# Nanobody design against a FeoA-like domain

The target was a bacterial ferrous iron transporter FeoA-like domain-containing protein.

Target sequence: MFRNAEETGQSNIRPLSLIKAGENVKLISIAGGQQLQARMLALGLLPGTSMEVLKNRSDGPVIIIVKGSRLVLGRGMSQDIMVC

Starting nanobody (VHH), numbered sequentially along the chain: QVQLQESGGGLVQAGGSLRLSCAASGTIGSIELMGWYRQAPGKERELVASIDSDGRGAYADSVKGRFTISRDNAKNTVYLQMNSLKPEDTAVYYCAVFIPNPVIPGRLIRYWGQGTQVTVSS

Backbone model:
């Protein structure tokens, strides 16, 4: 279960590409085929993974921190990753 | 499955407003997320707004404060109210809906509309 059905204020599901720099989010789901799944697995990005968005400007890649490592995600990939 | 029908595009002067609509029909279970994307000539398709099943919207910085996404759950329809339009908003706008994969937890199936042209003249 990736959505909290209880009365918490944390259930705003958004694509990663819309998350402001400085926010901490958790990966909930992905929208994509096997190629996206394979790339995310190779990066250690699974449902439940916590991440911090370091940079997210509309003219560049999204940069996140996962378990202390910086990952650079393309704009397209970040639009297919749903977080809360 | 799922068909998406977009409407509301057109030509408008800078500073003007348009309201896009996208109705989803077909075999629809639950819609986890709905969104509006746009693609200008020579550019990649970009997500400009999303709305979750509880009606909470999120926006790209380039449209925040000017665009408002909303949904009518009874009609399975998503709207994009676009105010204070700029020539830079000129693009083909696509709606998308995201439905949970019935077999694979944590996976979503995305369906696209065919797009509607928005042209903002200076």
């Amino acid at each position: 279960m990736f959505r909290n059905a209880e009365e918490t204020g944390q259930s705003n599901i958004r694509p990663l590409s819309l998350i402001k720099a400085g926010e901490n989010v958790k990966l909930i789901s992905i929208a994509g085929g096997q190629q996206l799944q394979a790339r995310m697995l190779a990066l250690g990005l699974l449902p439940g993974t916590s991440m911090e968005v370091l940079k997210n400007r509309s003219d560049g890649p999204v940069i996140i921190i996962v378990k202390g490592s910086r990952l650079v995600l393309g704009r397209g990939m970040s639009q297919d990753i749903m977080v809360c | 499955q799922v068909q998406l029908q977009e409407s509301g595009g057109g030509l408008v002067q800078a500073g003007g407003s348009l309201r896009l609509s996208c109705a989803a029909s077909g075999t629809i279970g639950s819609i986890e997320l709905m969104g509006w994307y746009r693609q200008a000539p020579g550019k990649e398709r970009e997500l400009v707004a999303s709305i979750d099943s509880d009606g909470r919207g999120a926006y790209a910085d380039s449209v925040k404060g000017r665009f408002t996404i909303s949904r009518d759950n009874a009609k399975n329809t998503v709207y994009l109210q676009m105010n204070s339009l700029k020539p830079e908003d000129t693009a083909v706008y696509y709606c998308a809906v995201f439905i949970p994969n019935p077999v694979i937890p944590g996976r979503l199936i995305r369906y696209w509309g065919q797009g509607t042209q928005v042209t903002v003249s200076s």

Every structure and binding outcome here came from prediction, and nothing was measured.

Trial 1. Y59F removed the hydroxyl from Tyr59 in the binder's CDR2, a residue that only grazed the target's Leu18. The short version for Y59F was that predicted binding stayed about the same. Phe59 made the same faint contact, suggesting that the hydroxyl contributed little. The starting design remained the parent, meaning the best design so far, on which each mutation was made.

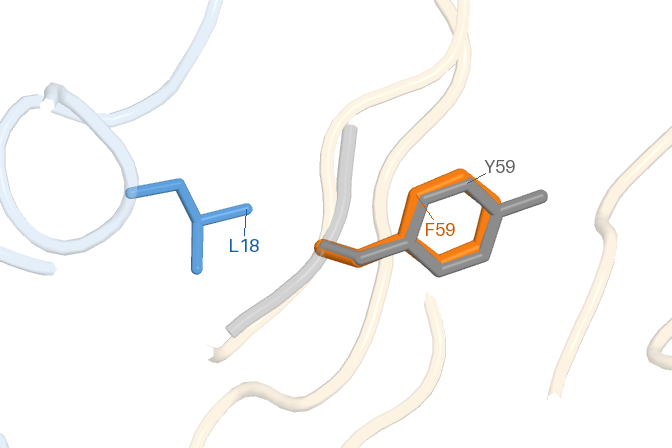
Y59F beside the target's Leu18, with the old side chain in gray, the new one in orange and target residues in blue. Only one of the repeated predictions is pictured each time, with dashes for its possible hydrogen bonds; the discussion ignores those that don't recur across predictions.

Trial 2. R110F put an aromatic ring in place of CDR3's Arg110, which formed a salt bridge with the target's Asp80. Scoring of the modelled complex placed R110F far below the parent, and it was dropped. The variant could not be placed reliably on the target. Phenylalanine cannot pair with a carboxylate, so the lost salt bridge was a likely cause.

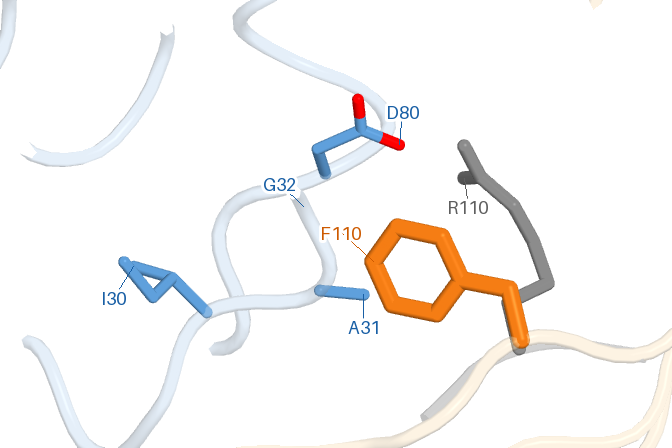
R110F laid onto the earlier design's pose, with the target's Ile30, Ala31, Gly32 and Asp80.

Trial 3. R56E reversed the charge of Arg56 in CDR2, which lay against the target's Asn12. Predicted affinity following R56E turned out far lower, and Arg56 stayed. No dependable binding pose emerged. Contact with a neutral asparagine did not explain so large an effect, though a further negative charge may have been unwelcome in a loop already carrying the binder's Asp52 and Asp54.

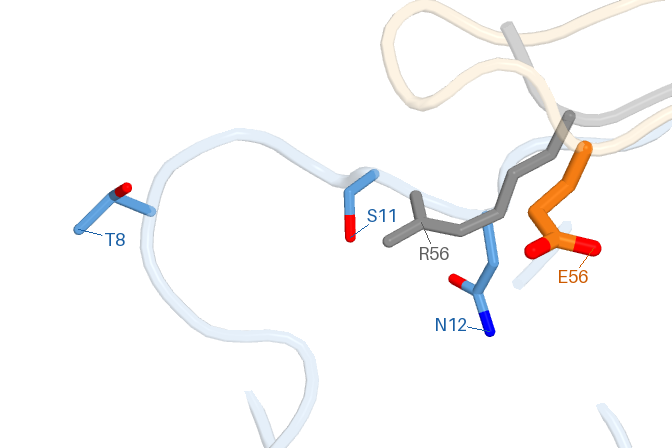
R56E with the target's Thr8, Ser11 and Asn12.

Trial 4. L33N placed a polar amide at CDR1's Leu33, which rested on the target's Pro15 and Met82. In short, L33N was predicted to bind far worse and was discarded. The model found no convincing arrangement for the complex. Proline and methionine offer a largely nonpolar surface, which probably suited leucine much better than a side chain needing hydrogen-bond partners.

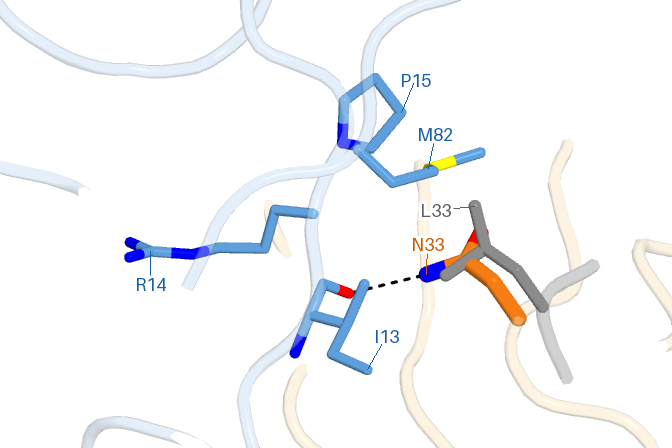
L33N with the target's Ile13, Arg14, Pro15 and Met82.

Trial 5. E32L exchanged the acidic Glu32 in CDR1, which just brushed the target's Ile13, for leucine. Scoring put E32L above the parent in predicted binding, and it was carried forward. Leu32 settled against Ile13, although the binder's framework residue Tyr37 lost contact with the target's Gln79. The gain plausibly came from giving a hydrophobic target residue a hydrophobic neighbor in place of a charge.

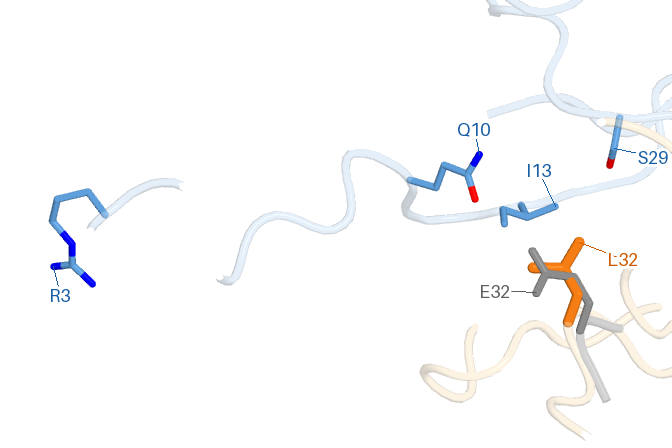
E32L with the target's Arg3, Gln10, Ile13 and Ser29.

Trial 6. Y59I swapped the ring of CDR2's Tyr59, in marginal contact with the target's Leu18, for a branched aliphatic group. Computed affinity following Y59I was essentially unchanged, and the parent was kept. Ile59 came no more firmly against Leu18, so the position seemed too peripheral for shape to matter much.

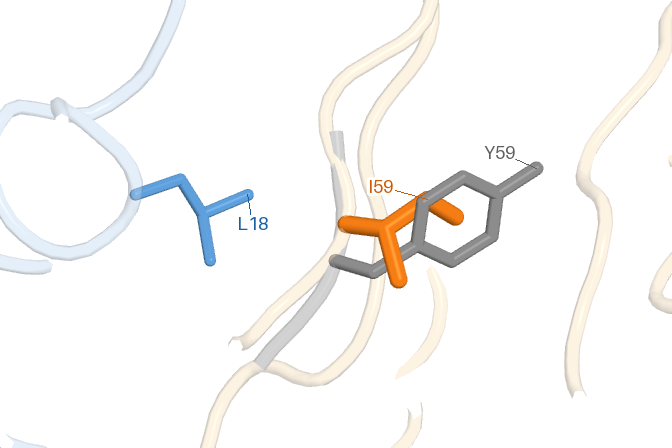
Y59I beside the target's Leu18.

Trial 7. R107V shortened and neutralized Arg107 in CDR3, which in this parent hydrogen-bonded to the target's Gln37. The short version for R107V was better predicted binding, and it joined E32L in the parent. Val107 made a packing contact with Gln37, while the binder's Leu108 came away from the target's Met82. A compact side chain may cost less to hold in place than a flexible arginine, but the contacts gave no clear explanation.

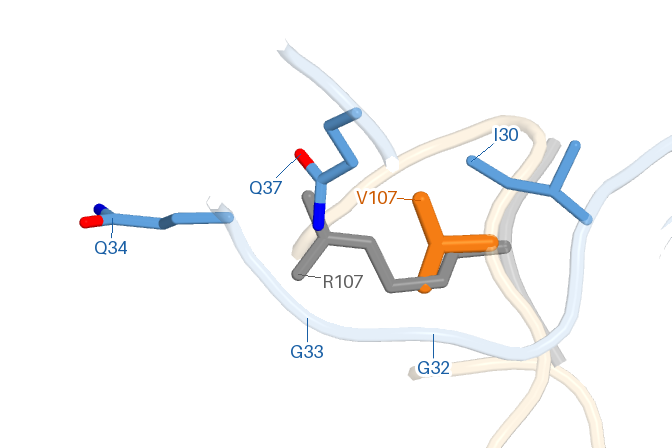
R107V with the target's Ile30, Gly32, Gly33, Gln34 and Gln37.

Trial 8. G106H added a side chain at CDR3's Gly106, whose only contact was a backbone-to-backbone hydrogen bond with the target's Ile30. Scoring of the prediction placed G106H above the parent, and it was retained alongside E32L+R107V. His106 kept that bond, added another to the backbone of the target's Ile28, and lay against its Ser29 and Pro47. The imidazole probably suited this strand edge because it offered both a flat packing surface and a hydrogen-bonding group.

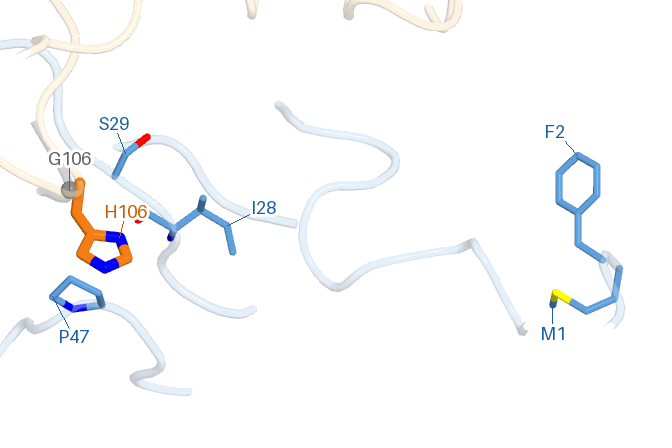
G106H with the target's Met1, Phe2, Ile28, Ser29 and Pro47.

Trial 9. S30P introduced a rigid proline at Ser30 in CDR1, which had no consistent contact with the target. Predicted affinity following S30P turned out about the same, so it was not adopted. Pro30 also made no lasting contact, and any stiffening of the loop appeared to matter little.

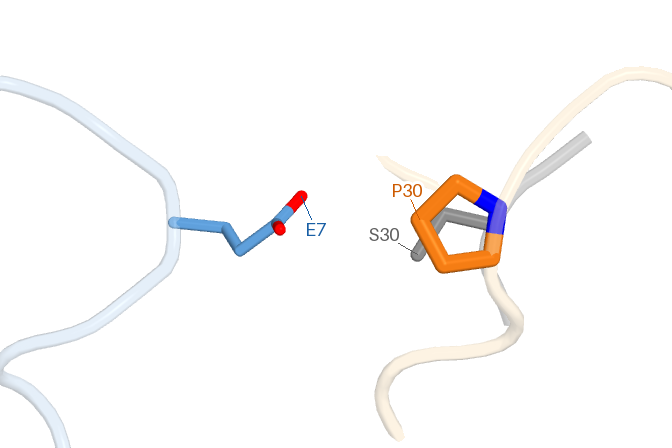
S30P with the target's Glu7.

Trial 10. R110K substituted the other strongly basic residue for CDR3's Arg110, the salt-bridge partner of the target's Asp80. In brief, R110K was expected to make little difference to binding, and Arg110 stayed. Lys110 preserved the bridge, and the binder's Tyr37 regained contact with the target's Gln79. Set beside R110F, this suggested that the position needed a positive charge more than arginine's particular shape.

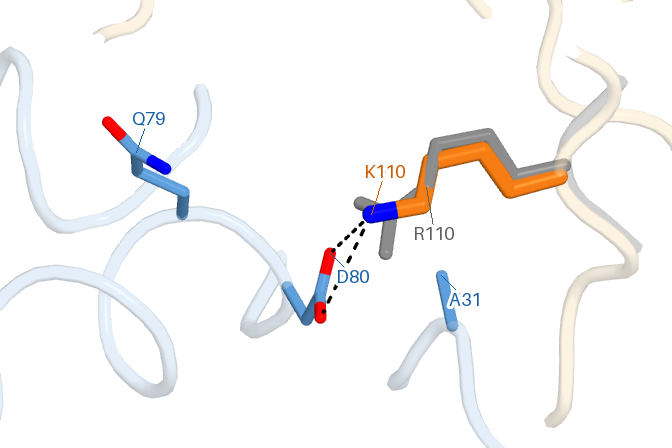
R110K with the target's Ala31, Gln79 and Asp80.

Trial 11. L108Y enlarged Leu108 in CDR3, which sat against the target's Ser29 and Ala31 and shared a backbone hydrogen bond with its Ile30. Scoring placed L108Y below the parent in modelled binding, and it was rejected. Tyr108 kept those contacts and reached the target's Met82, but the binder's Leu32 lost its hold on the target's Ile13. The ring may have disturbed that neighboring contact without adequately replacing it.

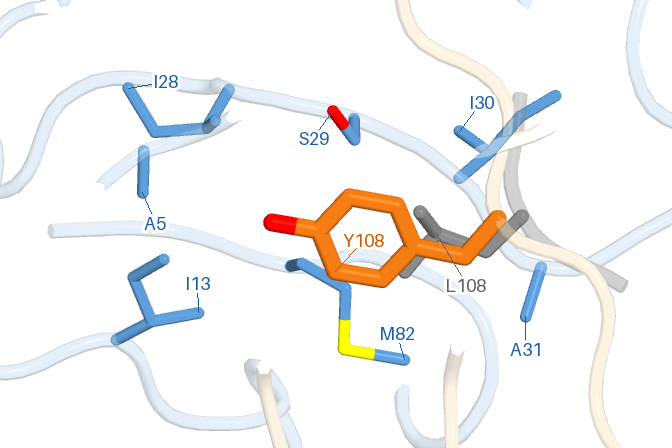
L108Y with the target's Ala5, Ile13, Ile28, Ser29, Ile30, Ala31 and Met82.

Trial 12. L108M put a flexible, unbranched side chain at the same CDR3 position, where leucine touched the target's Ser29, Ile30 and Ala31. Computed affinity following L108M was much as before, leaving the parent in place. Met108 kept the Ser29 contact and the backbone bond, but traded Ala31 for the target's Met82, while the binder's Arg110 picked up Ala31. The same surface seemed to be covered in a slightly different way.

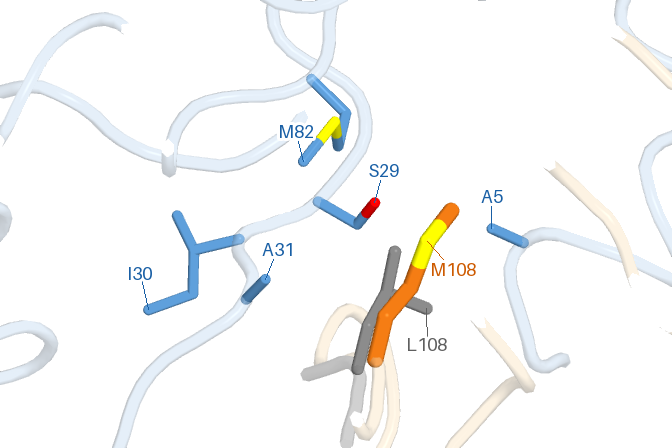
L108M with the target's Ala5, Ser29, Ile30, Ala31 and Met82.

Trial 13. H106I replaced CDR3's His106, which hydrogen-bonded to the backbone of the target's Ile28 and Ile30 and touched its Ser29 and Pro47. The short version for H106I was worse predicted binding, so histidine was kept. Ile106 held on to Ile30 and Pro47 but lost Ile28 and Ser29. This implied that histidine's advantage lay in its hydrogen bonding and flat shape, beyond simply filling space.

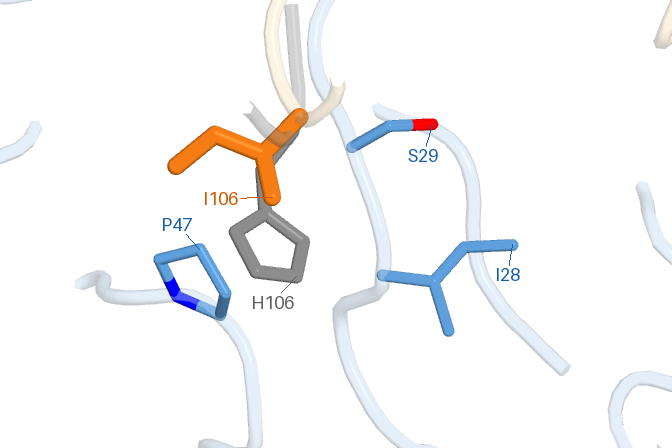
H106I with the target's Ile28, Ser29 and Pro47.

Trial 14. R56K changed the basic group of Arg56 in CDR2, which rested against the target's Asn12. Scoring of the model left R56K level with the parent, and it was not taken up. Lys56 touched Asn12 just as arginine had. Together with R56E, this pointed to a preference for a long, positive side chain over an acidic one.

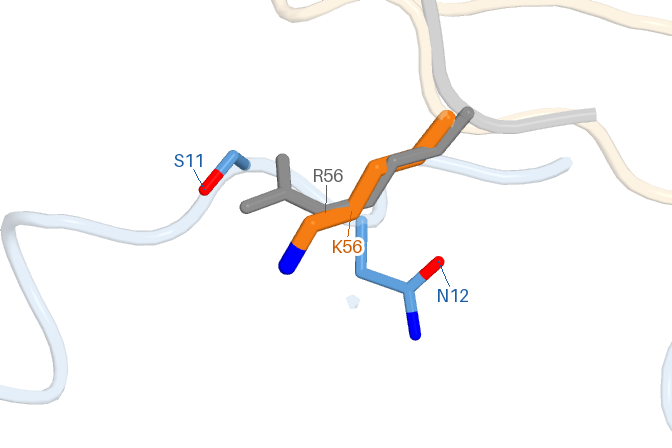
R56K with the target's Ser11 and Asn12.

Trial 15. V107R restored the original residue in place of CDR3's Val107, which touched the target's Gln37. Predicted affinity following V107R turned out about the same, and Val107 remained. Arg107 hydrogen-bonded to the target's Gln37 and Gly32 backbone and lay along its Gly33. Valine's earlier advantage was therefore not seen with His106 present, so it may have depended on the surrounding loop.

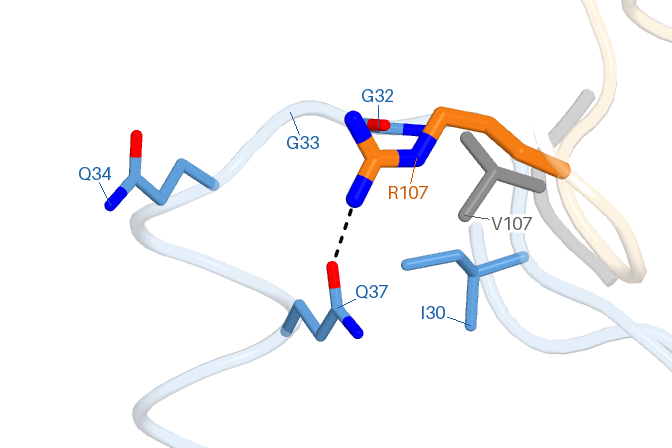
V107R with the target's Ile30, Gly32, Gly33, Gln34 and Gln37.

Trial 16. F98T put a small polar residue at CDR3's Phe98, whose ring covered the target's Ala31 and Met82. In short, F98T was predicted to bind worse and was set aside. Thr98 hardly reached Ala31 and missed Met82. The binder's Leu108 picked up Met82 and its Arg110 hydrogen-bonded to the backbone of the target's Gln79, but these apparently did not make up for the lost hydrophobic bulk.

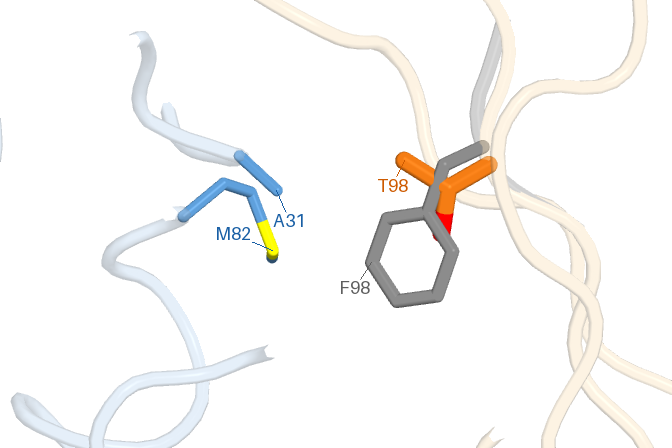
F98T with the target's Ala31 and Met82.

Trial 17. Y59R brought a positive charge to CDR2's Tyr59, which skimmed the target's Leu18. Scoring placed Y59R level with the parent in predicted binding, and Tyr59 stayed. Arg59 was just as loosely engaged. With aromatic, aliphatic and basic residues all behaving alike, this side chain probably contributed little to the interface.

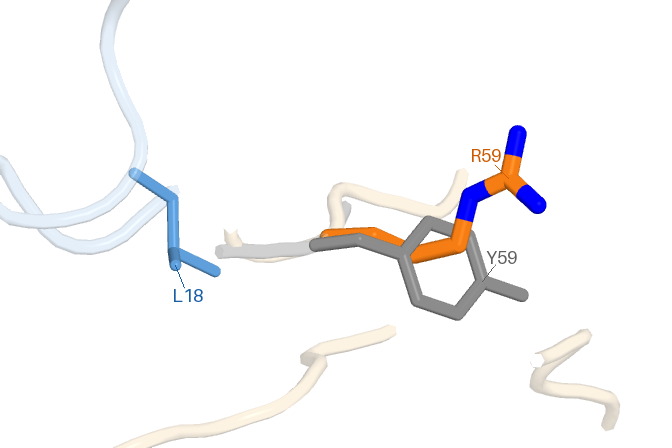
Y59R beside the target's Leu18.

Trial 18. L108W put an indole at CDR3's Leu108, which contacted the target's Ser29 and Ala31 and the backbone of its Ile30. Modelled affinity following L108W was roughly unchanged, and leucine was retained. Trp108 kept those contacts, hydrogen-bonded to the target's Glu7 and Ser29, and reached its Ile13 and Met82. As with L108Y, the binder's Leu32 lost Ile13. Tryptophan, unlike tyrosine, took over that contact and added hydrogen bonds, which may explain why it broke even.

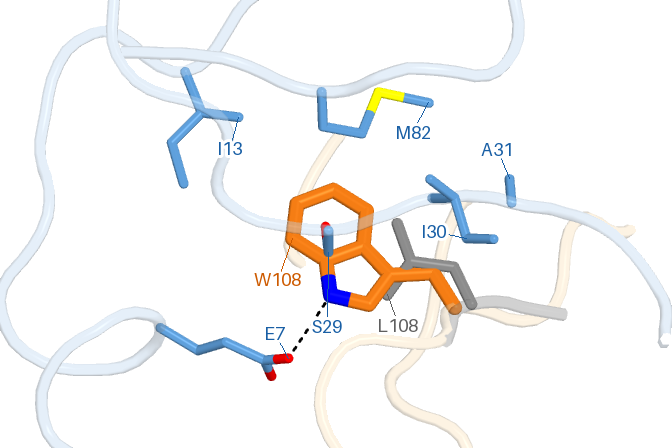
L108W with the target's Glu7, Ile13, Ser29, Ile30, Ala31 and Met82.

The best design overall was E32L+G106H+R107V. It was predicted to bind far better than the starting nanobody, with a confidently modelled interface.

Final sequence: QVQLQESGGGLVQAGGSLRLSCAASGTIGSILLMGWYRQAPGKERELVASIDSDGRGAYADSVKGRFTISRDNAKNTVYLQMNSLKPEDTAVYYCAVFIPNPVIPHVLIRYWGQGTQVTVSS

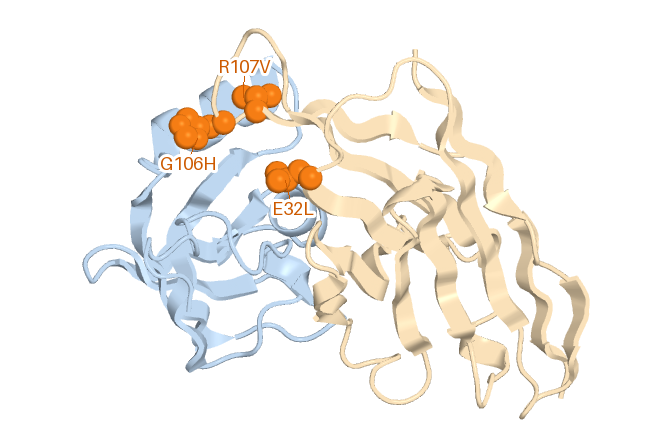
The whole final complex, with the target in pale blue, the binder in pale orange and side chains that differ from the start as orange spheres.

The predictions favored hydrophobic cover for the target's Ile13, Pro15, Ala31 and Met82, supplied by the binder's Leu32, Leu33 and Phe98. Along the target strand from Ile28 to Ile30, they favored backbone pairing through binder positions 106 and 108. Histidine did best at 106, where it added a side-chain hydrogen bond, while leucine, methionine and tryptophan were comparable at 108. Arginine or lysine suited both binder position 110, opposite the target's Asp80, and position 56, beside its Asn12.

Binder positions 30 and 59 tolerated the substitutions tried, and 107 accepted valine or arginine once His106 was present. The binder's Arg45, Leu47, Ser50, Asp52 and Ala58 also contacted the target, and its Lys64 sat near the like-charged target residue Lys20, but none of these was varied.

The predictions most strongly disfavored asparagine at binder position 33, glutamate at 56 and phenylalanine in place of the charge at 110. They also argued against threonine at 98, isoleucine in place of His106, and tyrosine at 108, where added contact came at the expense of a neighbor's packing.